The target is the Protein Smg homolog from Nitrosococcus oceani.

Target sequence: MKENVLDVLMYLFQNYMDSEVESQPTKESLEVELTEAGFHHAEIGKAFDWLEGLALLQQSEPRRFPVTNSSIRIFTLHEKEKLDTECRGFLLFLEQVGVLDSMTRELIIDRVMALEAEDFDLEHLKWVILMVLSHQPGQEAAYAWMEDLVFDEVSDLLH

Starting minibinder: SEEVAEAMENLHKLIILLVFVKFPNVPWDSVMEYVRIFNRFRDGEISLDDVRELEENTKDKIVKLLLKILLKGYAAMRAELYAKALARNQ

All structures and binding outcomes here come from prediction, not measurement.

The starting design, our first baseline, has no reliable placement on the target, so its contacts are unknown. What is your best estimate: does L65K, in binder helix 4, strengthen, weaken or preserve binding?

Result: Weakens it, by this estimate. The mutant cannot be placed reliably either, so no contacts explain the decline.

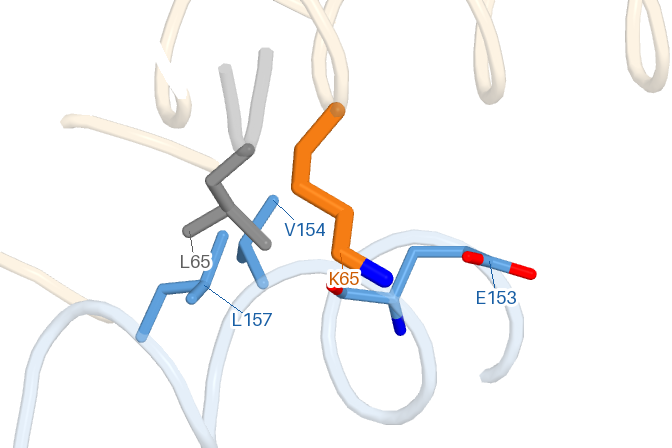
L65K near target E153, V154 and L157, with the old side chain gray, the new one orange and target residues blue. Only one of the repeated predictions is pictured each time, with dashes for its possible hydrogen bonds; a bond that most other predictions lack is treated as absent in the text.

Consider A76R, also in helix 4 of that unplaced baseline. Does it raise, lower or preserve predicted binding?

Result: Raises it greatly, and this mutant becomes the baseline. The binder now docks convincingly, with R76 against target W145. Arginine's hydrocarbon stem may offer the indole ring a surface that alanine cannot.

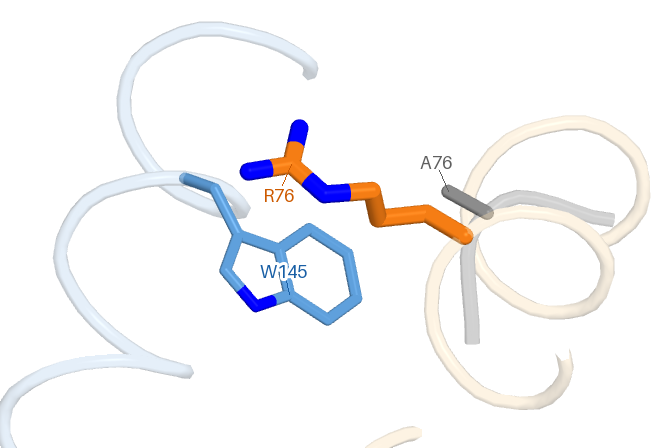
A76R beside target W145.

Binder F20, in helix 1, touches target F90 and F93 and makes a backbone hydrogen bond to K126. Binder I69, in helix 4, meets target L149, V150 and E153. Do F20I and I69L together tend to improve or spoil predicted binding?

Result: They tend to spoil it, and neither is kept. I20 retains those partners, while L69 trades target E153 for M146. Binder L17 also loses target I129. Either substitution could be responsible.

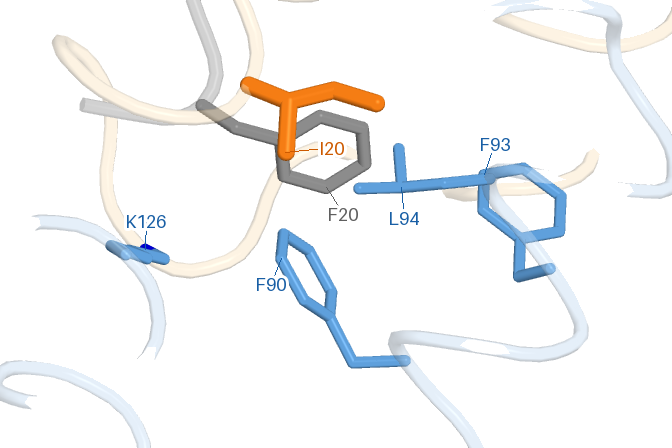
F20I among target F90, F93, L94 and K126.

Binder I16, in helix 1, rests against target V97 and V99, and binder V35, in helix 2, against V97. Does the mutant with I16V and V35T lose or gain predicted affinity?

Result: It gains, and both substitutions join the baseline. V16 touches only V99, T35 keeps V97, and binder I15 and M32 reach target M146 and Q96, respectively. The helices may settle more comfortably, but neither substitution can be credited alone.

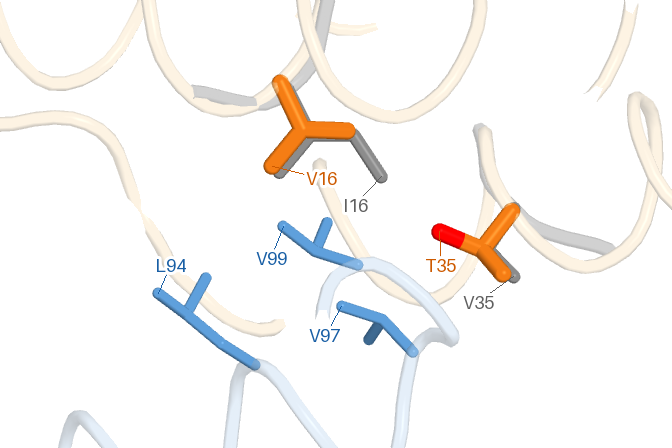
I16V and V35T with target L94, V97 and V99.

Binder I69 still lies against target L149, V150 and E153. Would I69L alone be predicted to mature affinity?

Result: No, predicted affinity stays about flat, and I69 remains. Leucine keeps the same partners, so this patch seems to accept either isomer. That points to F20I as the earlier liability, although the baseline has since changed.

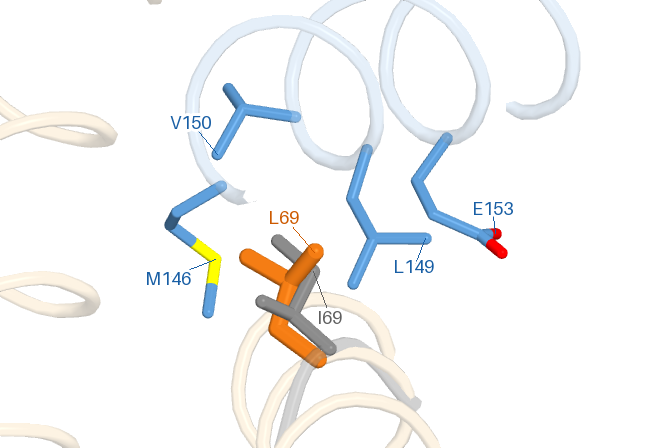
I69L with target M146, L149, V150 and E153.

Binder I15, in helix 1, touches target M146. Would you estimate that I15Q strengthens, weakens or preserves binding?

Result: Roughly preserves it, by this estimate, and the baseline stands. Glutamine still meets M146, perhaps through its methylene groups, so a fully nonpolar side chain seems unnecessary here.

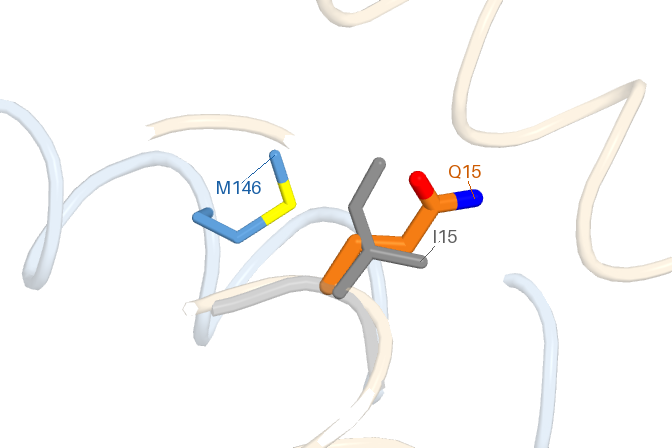
I15Q beside target M146.

Consider H12I, which replaces a helix 1 histidine hydrogen-bonded to the backbone of target V97. Does it raise, lower or preserve modelled binding?

Result: Lowers it, so H12 stays. Isoleucine only grazes V97, and binder M32 loses target Q96. The likely cost is the hydrogen bond, which a hydrocarbon side chain cannot make.

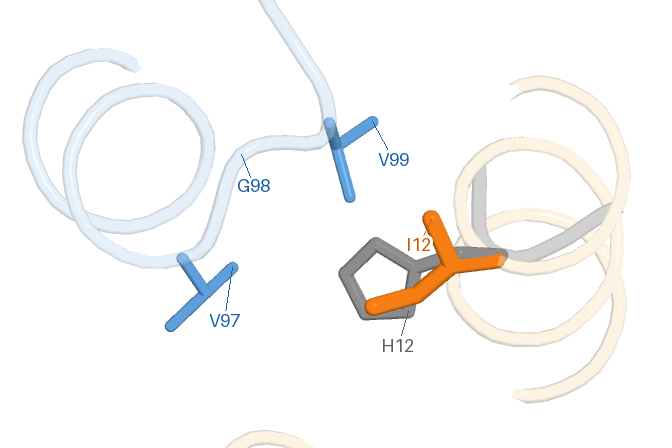
H12I near target V97, G98 and V99.

Binder W28, in helix 2, covers target G89, F90 and F93. Does W28Y tend to improve or spoil predicted binding?

Result: It seems to do neither, and W28 stays. Tyrosine gives up G89 but holds both phenylalanines, suggesting that a smaller aromatic ring supplies the packing that matters.

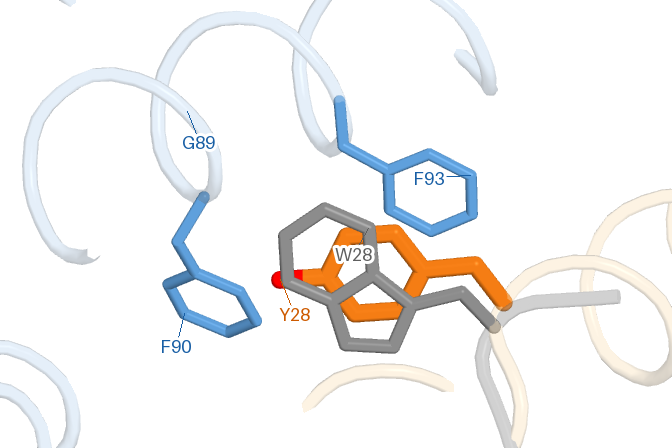
W28Y with target G89, F90 and F93.

Binder R76 leans on target W145. Does the R76P mutant lose or gain predicted affinity relative to the baseline?

Result: Neither, and R76 is retained. Proline also contacts W145, which suggests that packing matters more here than positive charge. Proline usually strains a helix, and the contacts do not explain why it is tolerated.

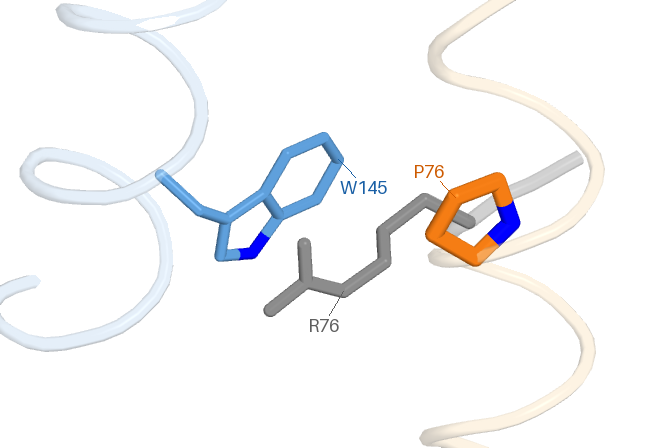
R76P beside target W145.

Binder G73, in helix 4, only brushes target W145, M146 and L149. Would G73W be expected to mature affinity?

Result: No, it erodes predicted affinity and is dropped. Tryptophan meets target W145 and D148, hydrogen-bonding to the latter, but the binder shifts and its L11 and L14 lose target M146. The large ring probably needs more room than the original fit allows.

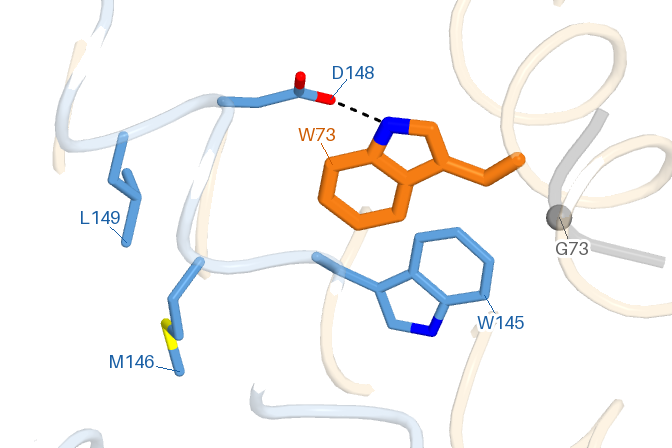
G73W among target W145, M146, D148 and L149.

G73K puts a flexible, charged side chain at the same lightly touching position. By your estimate, does it strengthen, weaken or preserve binding?

Result: Weakens it, by this estimate, so G73 stays. Lysine forms salt bridges with target D148 and E153, yet the binder again moves and its L14 loses target Y143 and M146. Glycine's value seems to be the close approach it permits.

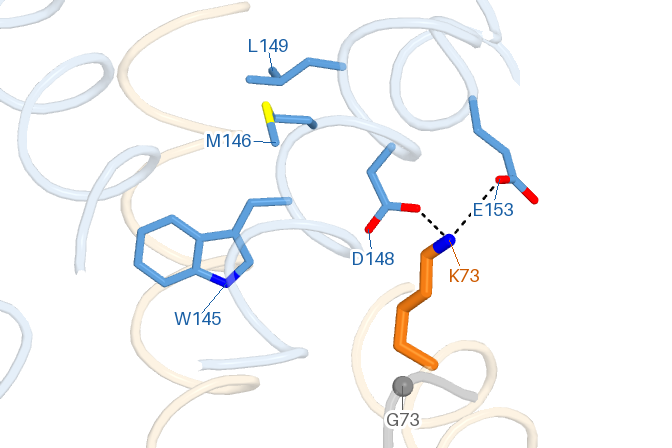
G73K with target W145, M146, D148, L149 and E153.

Consider F20L, at the binder residue that meets target F90 and F93 and hydrogen-bonds through the backbone to K126. Does it raise, lower or preserve computed binding?

Result: Roughly preserves it, and F20 stays. Leucine loses F93 but keeps F90 and the hydrogen bond. An aromatic ring appears optional, so if isoleucine was harmful here, its branching next to the backbone may be why.

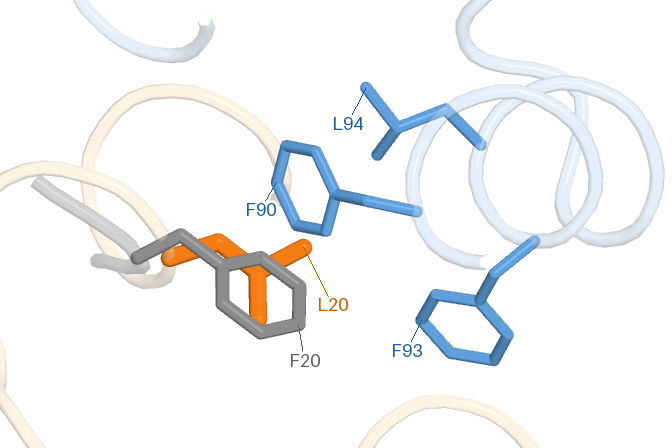
F20L with target F90, F93 and L94.

Binder T35 touches target V97, and binder R76 touches target W145. Do T35F and R76S together tend to improve or spoil predicted binding?

Result: They spoil it severely and are discarded. No dependable docking remains. Phenylalanine may crowd V97, serine may be too short to cover W145, or both; this mutant cannot separate the effects.

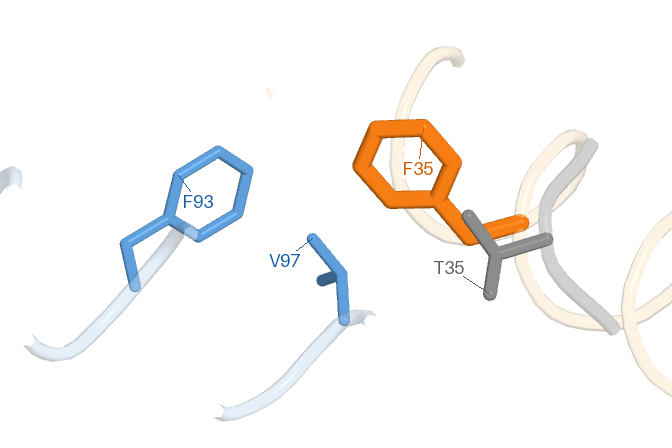
T35F near target F93 and V97.

R76W offers target W145 another tryptophan in place of the binder's arginine. Does this mutant lose or gain predicted affinity?

Result: It loses, and R76 remains. W76 keeps W145 and adds target A141 and A142, but binder L65 loses target V154 and L157, and binder K72 loses packing against target E153. Bulk at this end of helix 4 may lever the rest away.

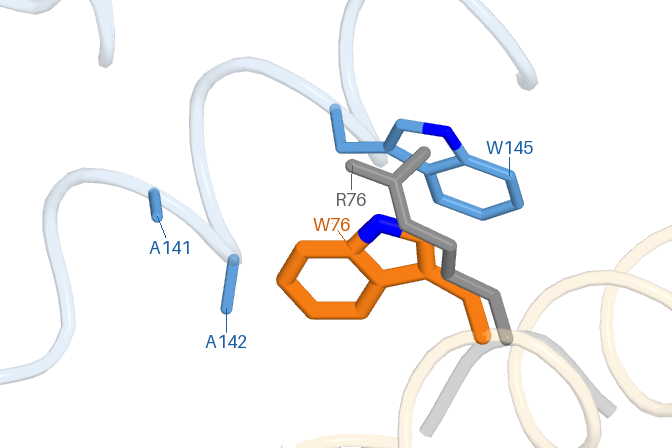
R76W with target A141, A142 and W145.

In the current baseline, binder L65 nestles against target E153, V154 and L157. Would L65D be predicted to mature affinity?

Result: No, it erodes predicted affinity, so L65 stays. Aspartate touches target L157 and L158 as the binder repositions, and binder L18 loses target Y143 and M146. A carboxylate probably suits neither this greasy patch nor the nearby E153.

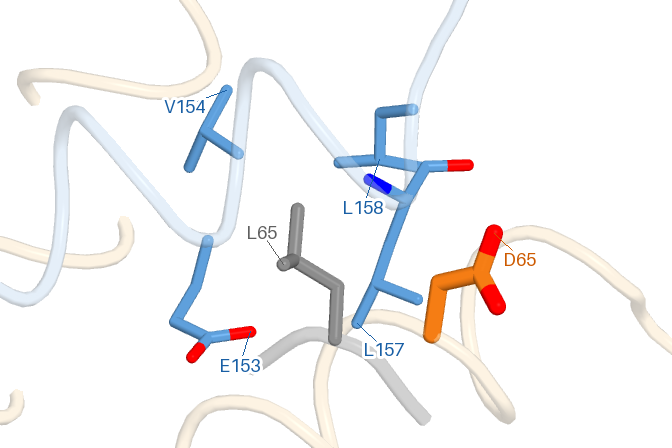
L65D with target E153, V154, L157 and L158.

Binder L17, in helix 1, sits against target I129, L130 and L133. Would you estimate that L17I strengthens, weakens or preserves binding?

Result: Strengthens it, by this estimate, and I17 enters the baseline. Its partners are unchanged, while binder L18 gains target E147, binder V21 gains target K126, and binder L14 loses target M146. The different branching may seat helix 1 better on this aliphatic surface.

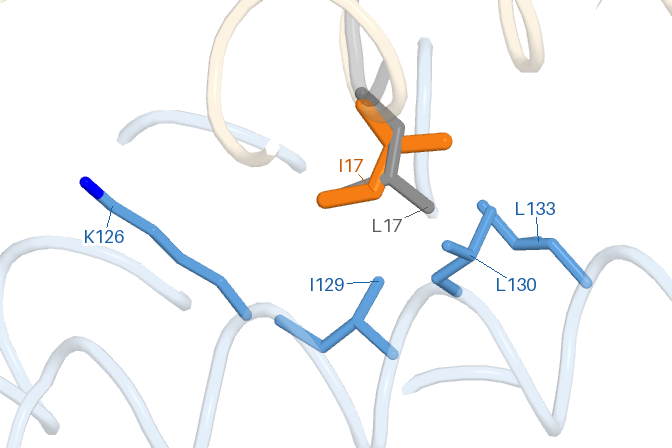
L17I with target K126, I129, L130 and L133.

Consider N10Q with V21I, both in helix 1, where N10 touches target Q139 and V21 touches target K126, W127 and L130. Does the pair raise, lower or preserve predicted binding?

Result: Roughly preserves it, and neither is kept. Q10 hydrogen-bonds to Q139 and the backbone of target L133, while I21 keeps valine's partners. Binder E2 and E6 gain salt bridges with target R64, but binder F20 loses packing against target L94 and K126. The gains and losses may cancel.

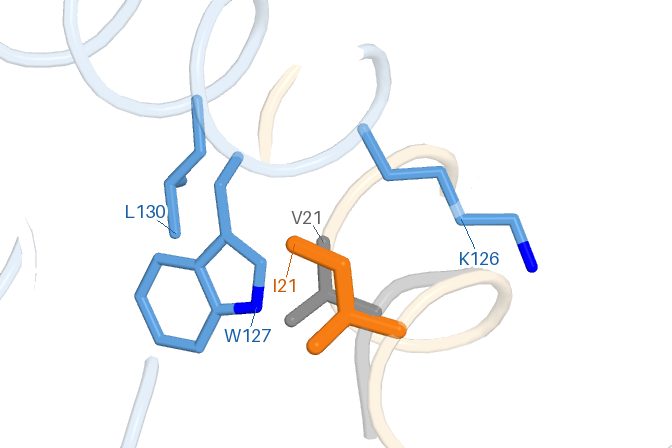
V21I with target K126, W127 and L130.

With I17 in place, binder W28 still covers target G89, F90 and F93. Does W28Y tend to improve or spoil modelled binding on this baseline?

Result: It again seems to do neither, and W28 remains. Tyrosine keeps F90 and F93, supporting the inference that the G89 contact adds little.

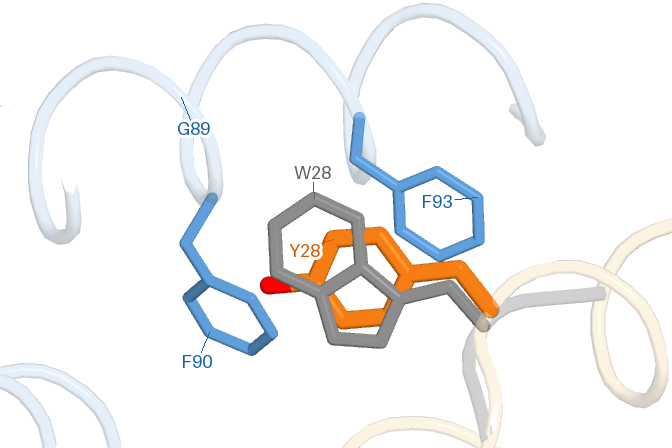
W28Y beside target G89, F90 and F93.

Binder V31, in helix 2, rests on target F93. Does the V31Y mutant lose or gain predicted affinity?

Result: It loses heavily and is dropped. The binder can no longer be placed with confidence. Because binder F20 and W28 also gather around F93, there may be no room for another ring.

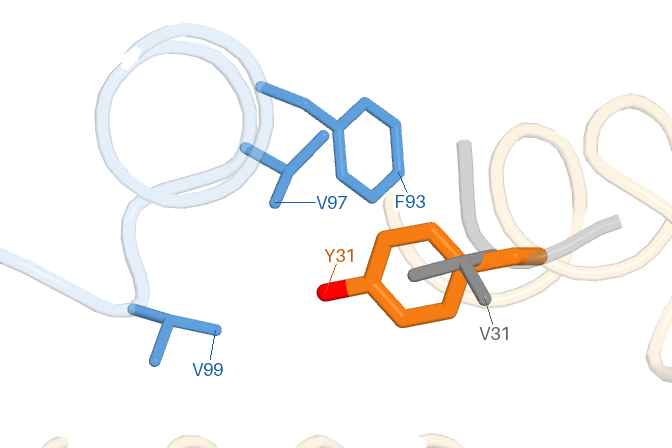
V31Y near target F93, V97 and V99.

The best design carries I16V, L17I, V35T and A76R. It has a confidently modelled interface and is predicted to bind far better than the start.

Final minibinder: SEEVAEAMENLHKLIVILVFVKFPNVPWDSVMEYTRIFNRFRDGEISLDDVRELEENTKDKIVKLLLKILLKGYARMRAELYAKALARNQ

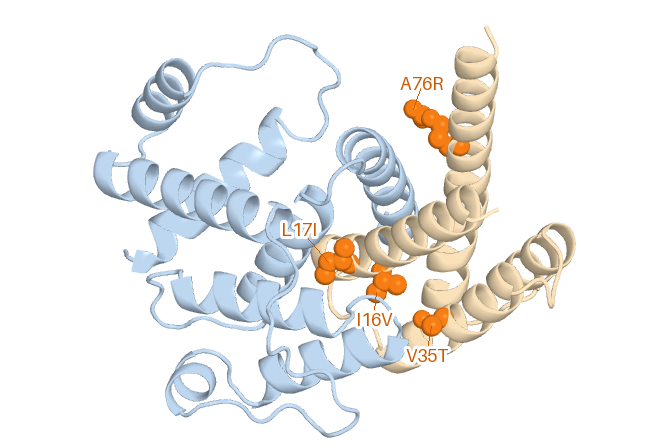
The final complex, with the target pale blue, the binder pale orange and side chains that differ from the start as orange spheres.

The predictions favor a largely hydrophobic interface built around binder helix 1. Isoleucine at 17 fits target I129, L130 and L133, binder L18 spans target L130, Y143, M146 and V150, and phenylalanine or leucine at 20 meets target F90. Among polar contacts, binder H12's hydrogen bond to the target V97 backbone appears worth keeping, and binder K22 forms an untested salt bridge with target E147.

On helix 2, they favor tryptophan or tyrosine at 28 against target F90 and F93, with compact residues at 31 and 35; threonine at 35 is favored together with valine at 16. On helix 4, they favor leucine at 65 against target V154 and L157, isoleucine or leucine at 69 against target L149 and V150, glycine at 73, and a residue at 76 that reaches target W145 without a bulky aromatic ring, as arginine and proline do.

They disfavor charge at binder position 65, large side chains at 73, tyrosine at 31, and the pairs F20I with I69L and T35F with R76S. Extra contacts at one position tend not to help when they disturb the packing elsewhere.